# Fitting a minibinder to a phage head-tail connector protein

The site posed a problem of mixed chemistry. Along one helix of the target, aromatic and aliphatic side chains lay among acids and lysines, with loops nearby offering both greasy and polar groups. A binder had to cover the hydrophobic parts without stranding the charges.

The target was a phage gp6-like head-tail connector protein from Peptostreptococcaceae, possibly a single domain of it. All structures and binding outcomes here were predicted from models, not measured.

Target sequence: MASTFINKDEILRKIKLLLSIKSDDYDEKLKYLIDLITDEVSIYTNISNSKLPSQIENIIVDICTKYLKVNNFGIEDIAVSDTKSIKRGDTAIEFNTSNILTTMKSVGYIEQELKLLNHFKRVKMR

Starting binder, a three-helix design of 66 residues: SYEFERLAKEIRRKLDELEKNKVTDPKYLFSVHREFDPLLRKFPDTKEVQRIRMELFQSIWNMLPN

The binder's helices 2 and 3 met the target around its Tyr32 and Leu36, and its C-terminal tail reached the target's Tyr26 and Lys29. Every mutation below was in the binder, and each trial was built on the best design so far and compared with it.

## The C-terminal end and the interface helices

The first trial changed Arg34 to Lys in helix 2 and Asn66 to Ala in the tail, and predicted binding improved. Lys34 kept the salt bridge to the target's Asp35 without arginine's close approach to the like-charged target Lys8. Ala66 gave up a hydrogen bond to the target's Lys29 but rested against both that residue and Tyr26, while the binder's Trp61 gained a backbone hydrogen bond to the same lysine. Less repulsion or a snugger tail could have been responsible. Both mutations were kept.

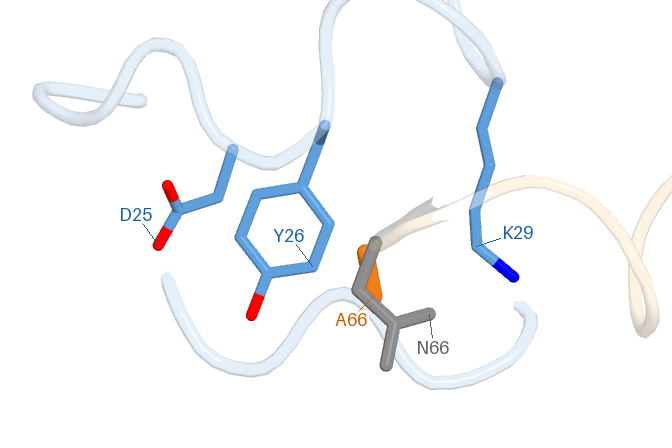
Asn66 to Ala beside the target's Asp25, Tyr26 and Lys29, with the old side chain gray, the new one orange and target residues blue. These views use one predicted model apiece and draw its polar contacts as dashes; the description keeps to bonds found in a majority of the models.

Once Arg51 to Ser in helix 3 and Ala66 to Leu were made, the modelled interaction was badly undermined. Neither residue at position 51 held a steady contact. Leu66 still touched the target's Tyr26 but no longer its Lys29, so it may have been too bulky, although serine could also have weakened the helix. The pair was dropped.

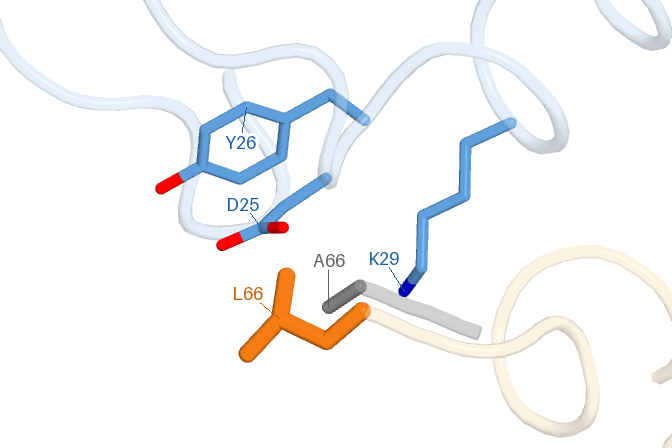
Ala66 to Leu near the target's Asp25, Tyr26 and Lys29.

Trp61 to Ile in helix 3, with Ala66 to Lys, brought a large loss in predicted binding and was discarded. The tryptophan had lain against the target's Lys29, Tyr32, Phe73 and Ile75 and hydrogen-bonded to the Phe73 backbone. Isoleucine offered neither that broad face nor a side-chain donor, and Lys66 would have put a positive charge near the target's Lys29. The variant could not be placed reliably, so both explanations remained inferences.

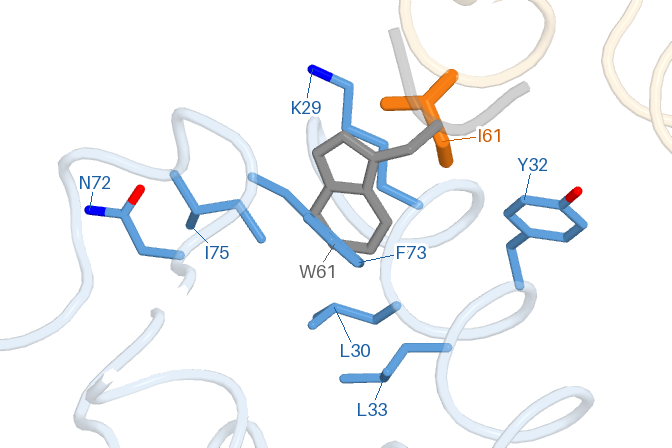
Trp61 to Ile among the target's Lys29, Tyr32, Phe73 and Ile75.

Following Arg41 to Met in helix 2 and Leu64 to Lys in the tail, the complex was predicted to be far less stable. Arg41 had paired with the target's Glu40 and leaned on its Ile43, while Leu64 had covered the target's Glu28, Lys29 and Tyr32. No convincing binding mode emerged, perhaps because a salt bridge was removed just as a hydrophobic contact became charged. Neither mutation was retained.

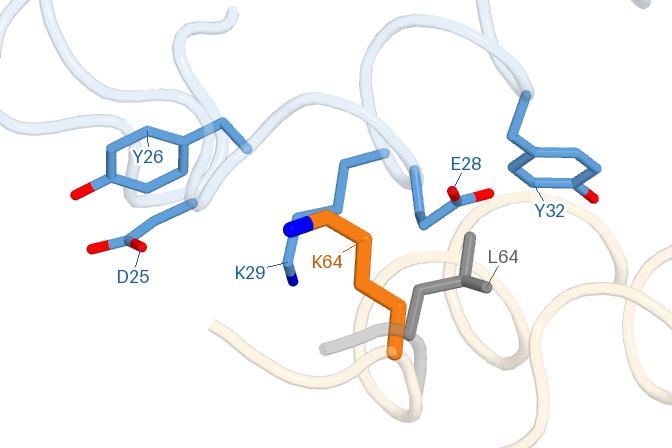
Leu64 to Lys, laid onto the earlier pose, with the target's Glu28, Lys29 and Tyr32.

## Helix 2 along the target's helix

After His33 to Ile in helix 2 and Lys47 to Tyr in helix 3, computed binding deteriorated sharply. His33 had hydrogen-bonded to the target's Tyr32 and packed against that ring and Leu36, whereas Lys47 had no lasting contact in the best design so far. Losing the histidine's polar ring was therefore the likelier cause, though the variant had no dependable pose to inspect. It was set aside.

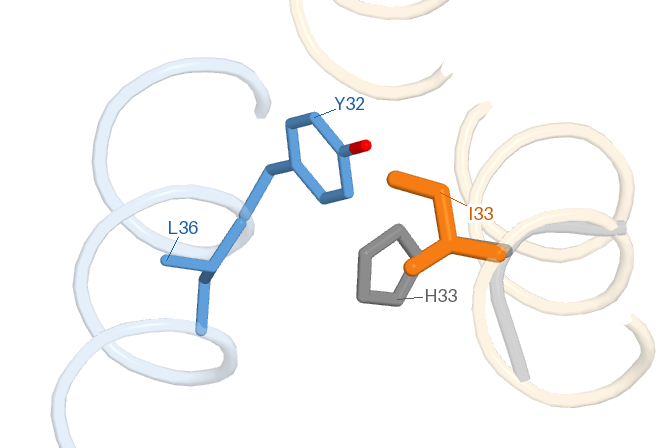
His33 to Ile, laid onto the earlier pose, facing the target's Tyr32 and Leu36.

Phe30 to Leu, in helix 2, was examined alone and enhanced predicted binding. Phenylalanine had touched the target's Lys31 and Tyr32; leucine kept Tyr32 and exchanged Lys31 for Asp35. The binder's Lys34 now paired with the target's Asp39, and its Arg53 hydrogen-bonded to the target's Ser98. The smaller hydrophobe probably let the helices settle together more comfortably, and it was carried forward.

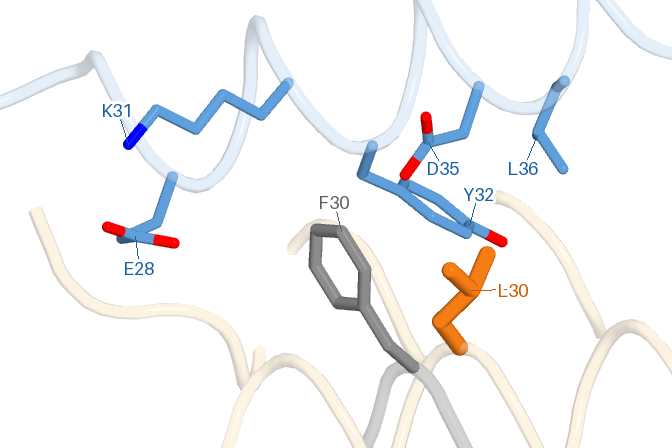
Phe30 to Leu against the target's Lys31, Tyr32 and Asp35.

## The polar flank and the target's loops

When it came to Lys34 to Arg together with Arg53 to Lys in helix 3, modelled binding got better. Arg34 kept the bridge to the target's Asp39, although it again approached the target's Lys8. Lys53 lost the hydrogen bond to the target's Ser98 but lay along Ser98 and Asn99, and the binder's Pro65 left the target's Glu28. These contacts did not readily explain the gain. Both mutations stayed.

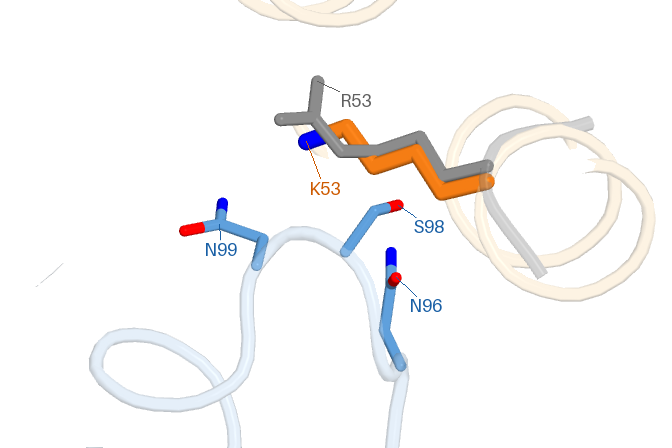
Arg53 to Lys beside the target's Asn96, Ser98 and Asn99.

Once Lys53 was changed back to Arg, the predicted interaction was preserved at about the same strength. Arginine touched the target's Asn99 but not its Ser98. Either long, basic side chain apparently suited this polar edge, which suggested that Arg34 had contributed more to the preceding gain. Lys53 remained.

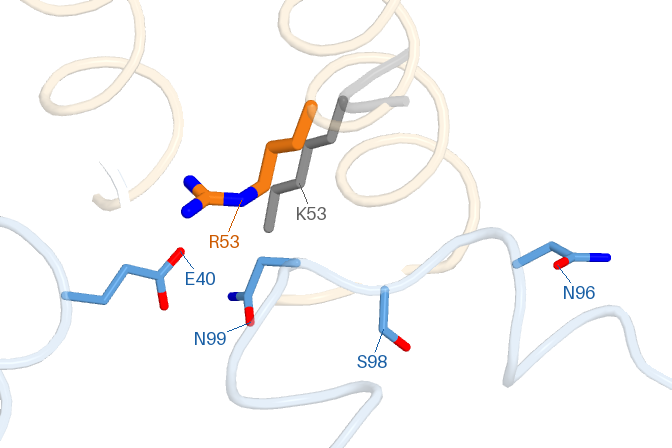
Lys53 to Arg near the target's Glu40, Ser98 and Asn99.

Leu30 to Phe with Met54 to Ile, in helix 3, produced a heavy loss in computed binding. Phe30 returned to the target's Lys31 and Tyr32, and position 54 moved from the target's Phe73 to its Asn96 and Thr97. New contacts elsewhere, including a salt bridge from the binder's Arg34 to the target's Asp35, did not compensate. The pair undid a favorable mutation and put a β-branched residue in a helix, either of which might have mattered. It was dropped.

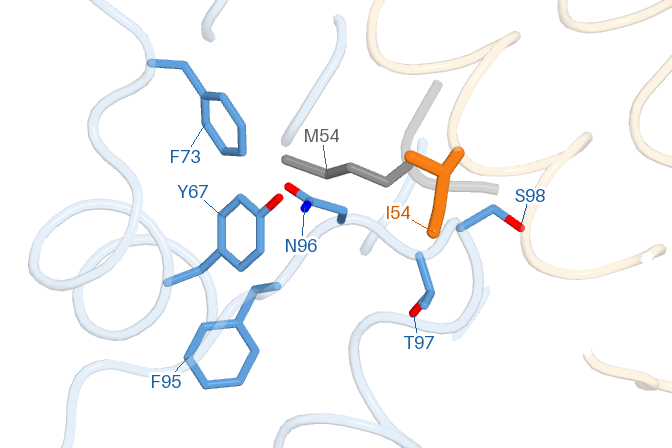
Met54 to Ile with the target's Phe73, Asn96 and Thr97.

## Helix 2 and the loop that follows it

Following His33 to Val and Asp45 to Leu, in the loop after helix 2, the modelled complex was much less stable. Val33 still touched the target's Tyr32 but lost the hydrogen bond and the contact with target Leu36. Asp45 had only grazed the target's Asn99 and Thr102, whereas Leu45 lay on its Asp39 and Ile43. The binder had shifted, pulling its Pro26 and Leu30 off their partners, and the contacts gained evidently did not make up for that. The variant was discarded.

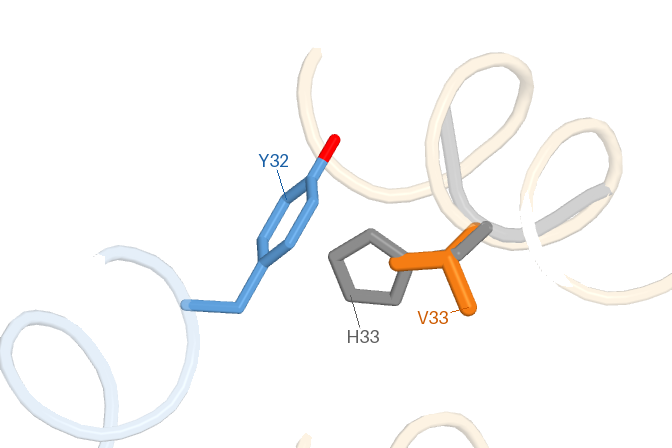
His33 to Val at the target's Tyr32, with the old binder laid onto the new pose.

With His33 to Met and Asp45 to Thr, predicted binding also deteriorated greatly, and neither was kept. The binder took a different pose, with Met33 touching only the target's Tyr32 and Thr45 against its Asp39 and Ile43. A longer, flexible hydrophobe did not restore histidine's contacts. The hydrogen bond may have helped set the binder's register, but the accompanying loop mutation prevented a firm conclusion.

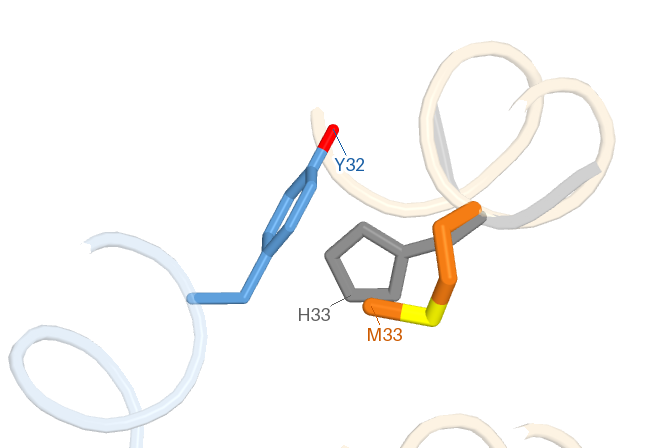
His33 to Met at the target's Tyr32, with the old binder laid onto the new pose.

## Helix 3 and its neighbors

Met54 to Ala, tested alone, left predicted binding essentially unaffected. Like isoleucine, alanine traded the target's Phe73 for its Asn96 and Thr97, and the binder's Pro65 regained the target's Glu28. Methionine's contact with Phe73 thus seemed dispensable, so its loss was unlikely to explain the earlier result with Ile54. Met54 stayed.

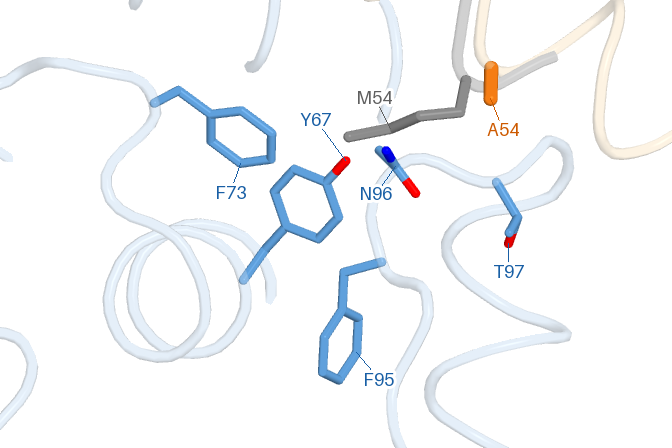
Met54 to Ala near the target's Phe73, Asn96 and Thr97.

As for His33 to Val combined with Trp61 to Gln, computed binding got far worse. Glutamine could donate a hydrogen bond, but could hardly cover the target's Lys29, Phe73 and Ile75 as the indole had, and valine removed the hydrogen bond to the target's Tyr32. The model found no trustworthy placement, the blame could not be divided, and the pair was dropped.

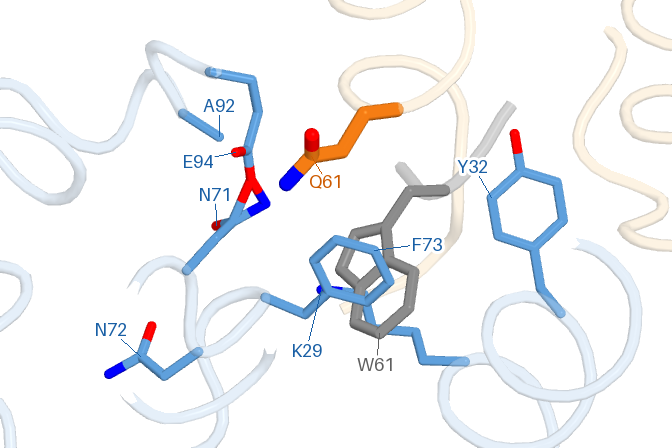
Trp61 to Gln with the target's Lys29, Tyr32 and Phe73.

Once Arg34 to Lys and Phe57 to Tyr, in helix 3, were made, the predicted interaction was greatly weakened. Lys34 still paired with the target's Asp39. Tyr57 kept the target's Tyr32 and Leu36 but exchanged Phe73 for Tyr67. The added hydroxyl may have been awkward in this hydrophobic pocket, though giving up Arg34 could have contributed. Neither mutation was kept.

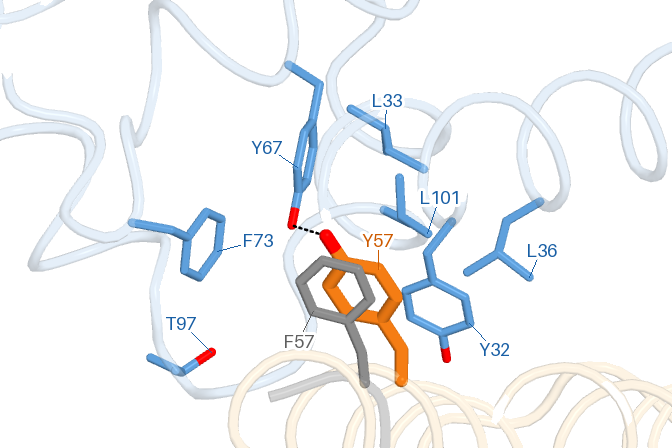
Phe57 to Tyr among the target's Tyr32, Leu36, Tyr67 and Phe73.

Arg6 to Lys in helix 1, with Phe57 to Lys, meant a large loss in modelled binding and was discarded. Arg6 had made no steady contact, and its replacement was conservative. Lys57, however, would have put a charge where a ring had nestled among the target's Tyr32, Leu36 and Phe73. That seemed the probable cause, although no reliable pose was obtained.

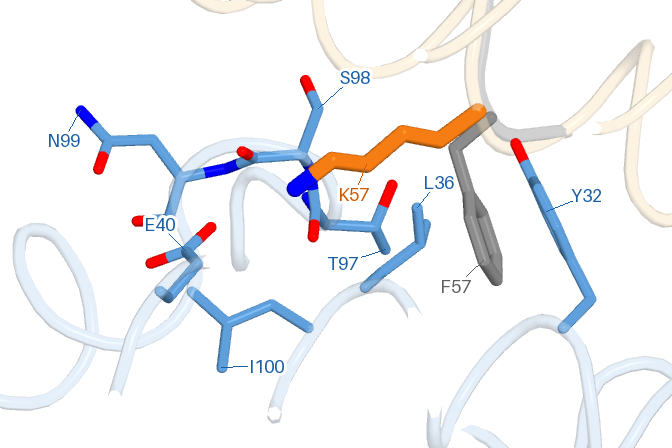
Phe57 to Lys, laid onto the earlier pose, near the target's Tyr32, Leu36 and Glu40.

## The middle of helix 2

Following Pro38 to Arg, the complex was predicted to be more stable, and the mutation was kept. Neither residue touched the target consistently, though the binder's Trp61 regained contact with the target's Tyr32. The effect was presumably indirect: removing a proline may have regularized helix 2, or the positive charge may have suited the acidic target surface at a distance.

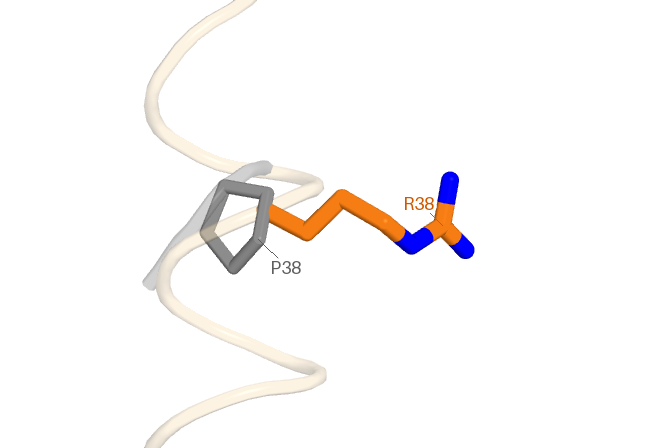
Pro38 to Arg, with no target residue close enough to be drawn.

## What the target wants from a binder

That variant was the best overall, with a confidently modelled interface and far better predicted binding than the start. It carried Phe30 to Leu, Pro38 to Arg, Arg53 to Lys and Asn66 to Ala, with position 34 back at arginine.

Final binder: SYEFERLAKEIRRKLDELEKNKVTDPKYLLSVHREFDRLLRKFPDTKEVQRIKMELFQSIWNMLPA

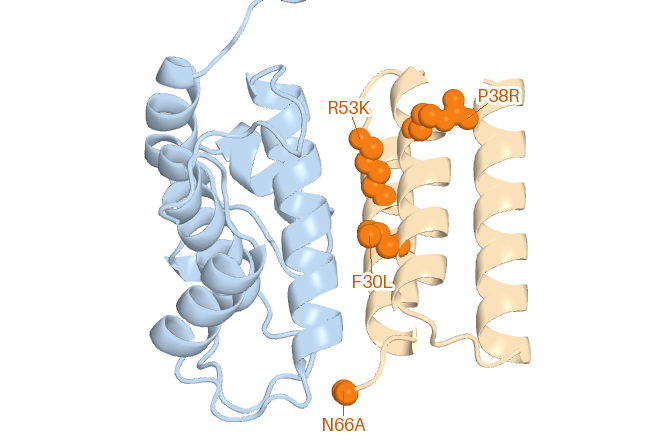
The whole final complex, with the target pale blue, the binder pale orange and side chains that differ from the start as orange spheres.

The predictions favored an interface built around the target's Tyr32, Leu36 and Phe73. On the binder, that meant a hydrogen-bonding histidine at 33, a nonpolar phenylalanine ring at 57, a tryptophan at 61 spanning the target's Lys29 and its Phe73 loop, and a leucine at 64. Every replacement at these positions accompanied a large predicted loss, though always alongside a second mutation.

Around that core, the models preferred leucine to phenylalanine at binder position 30, arginine to proline at 38, and a basic residue at 34 facing the target's Asp35 or Asp39. A small alanine appeared to suit 66. Position 53 accepted lysine or arginine, and 54 accepted methionine or alanine. The changes to avoid, on these predictions, were charged or polar groups in the hydrophobic contacts, aliphatic substitutes for His33, and smaller side chains in place of Trp61.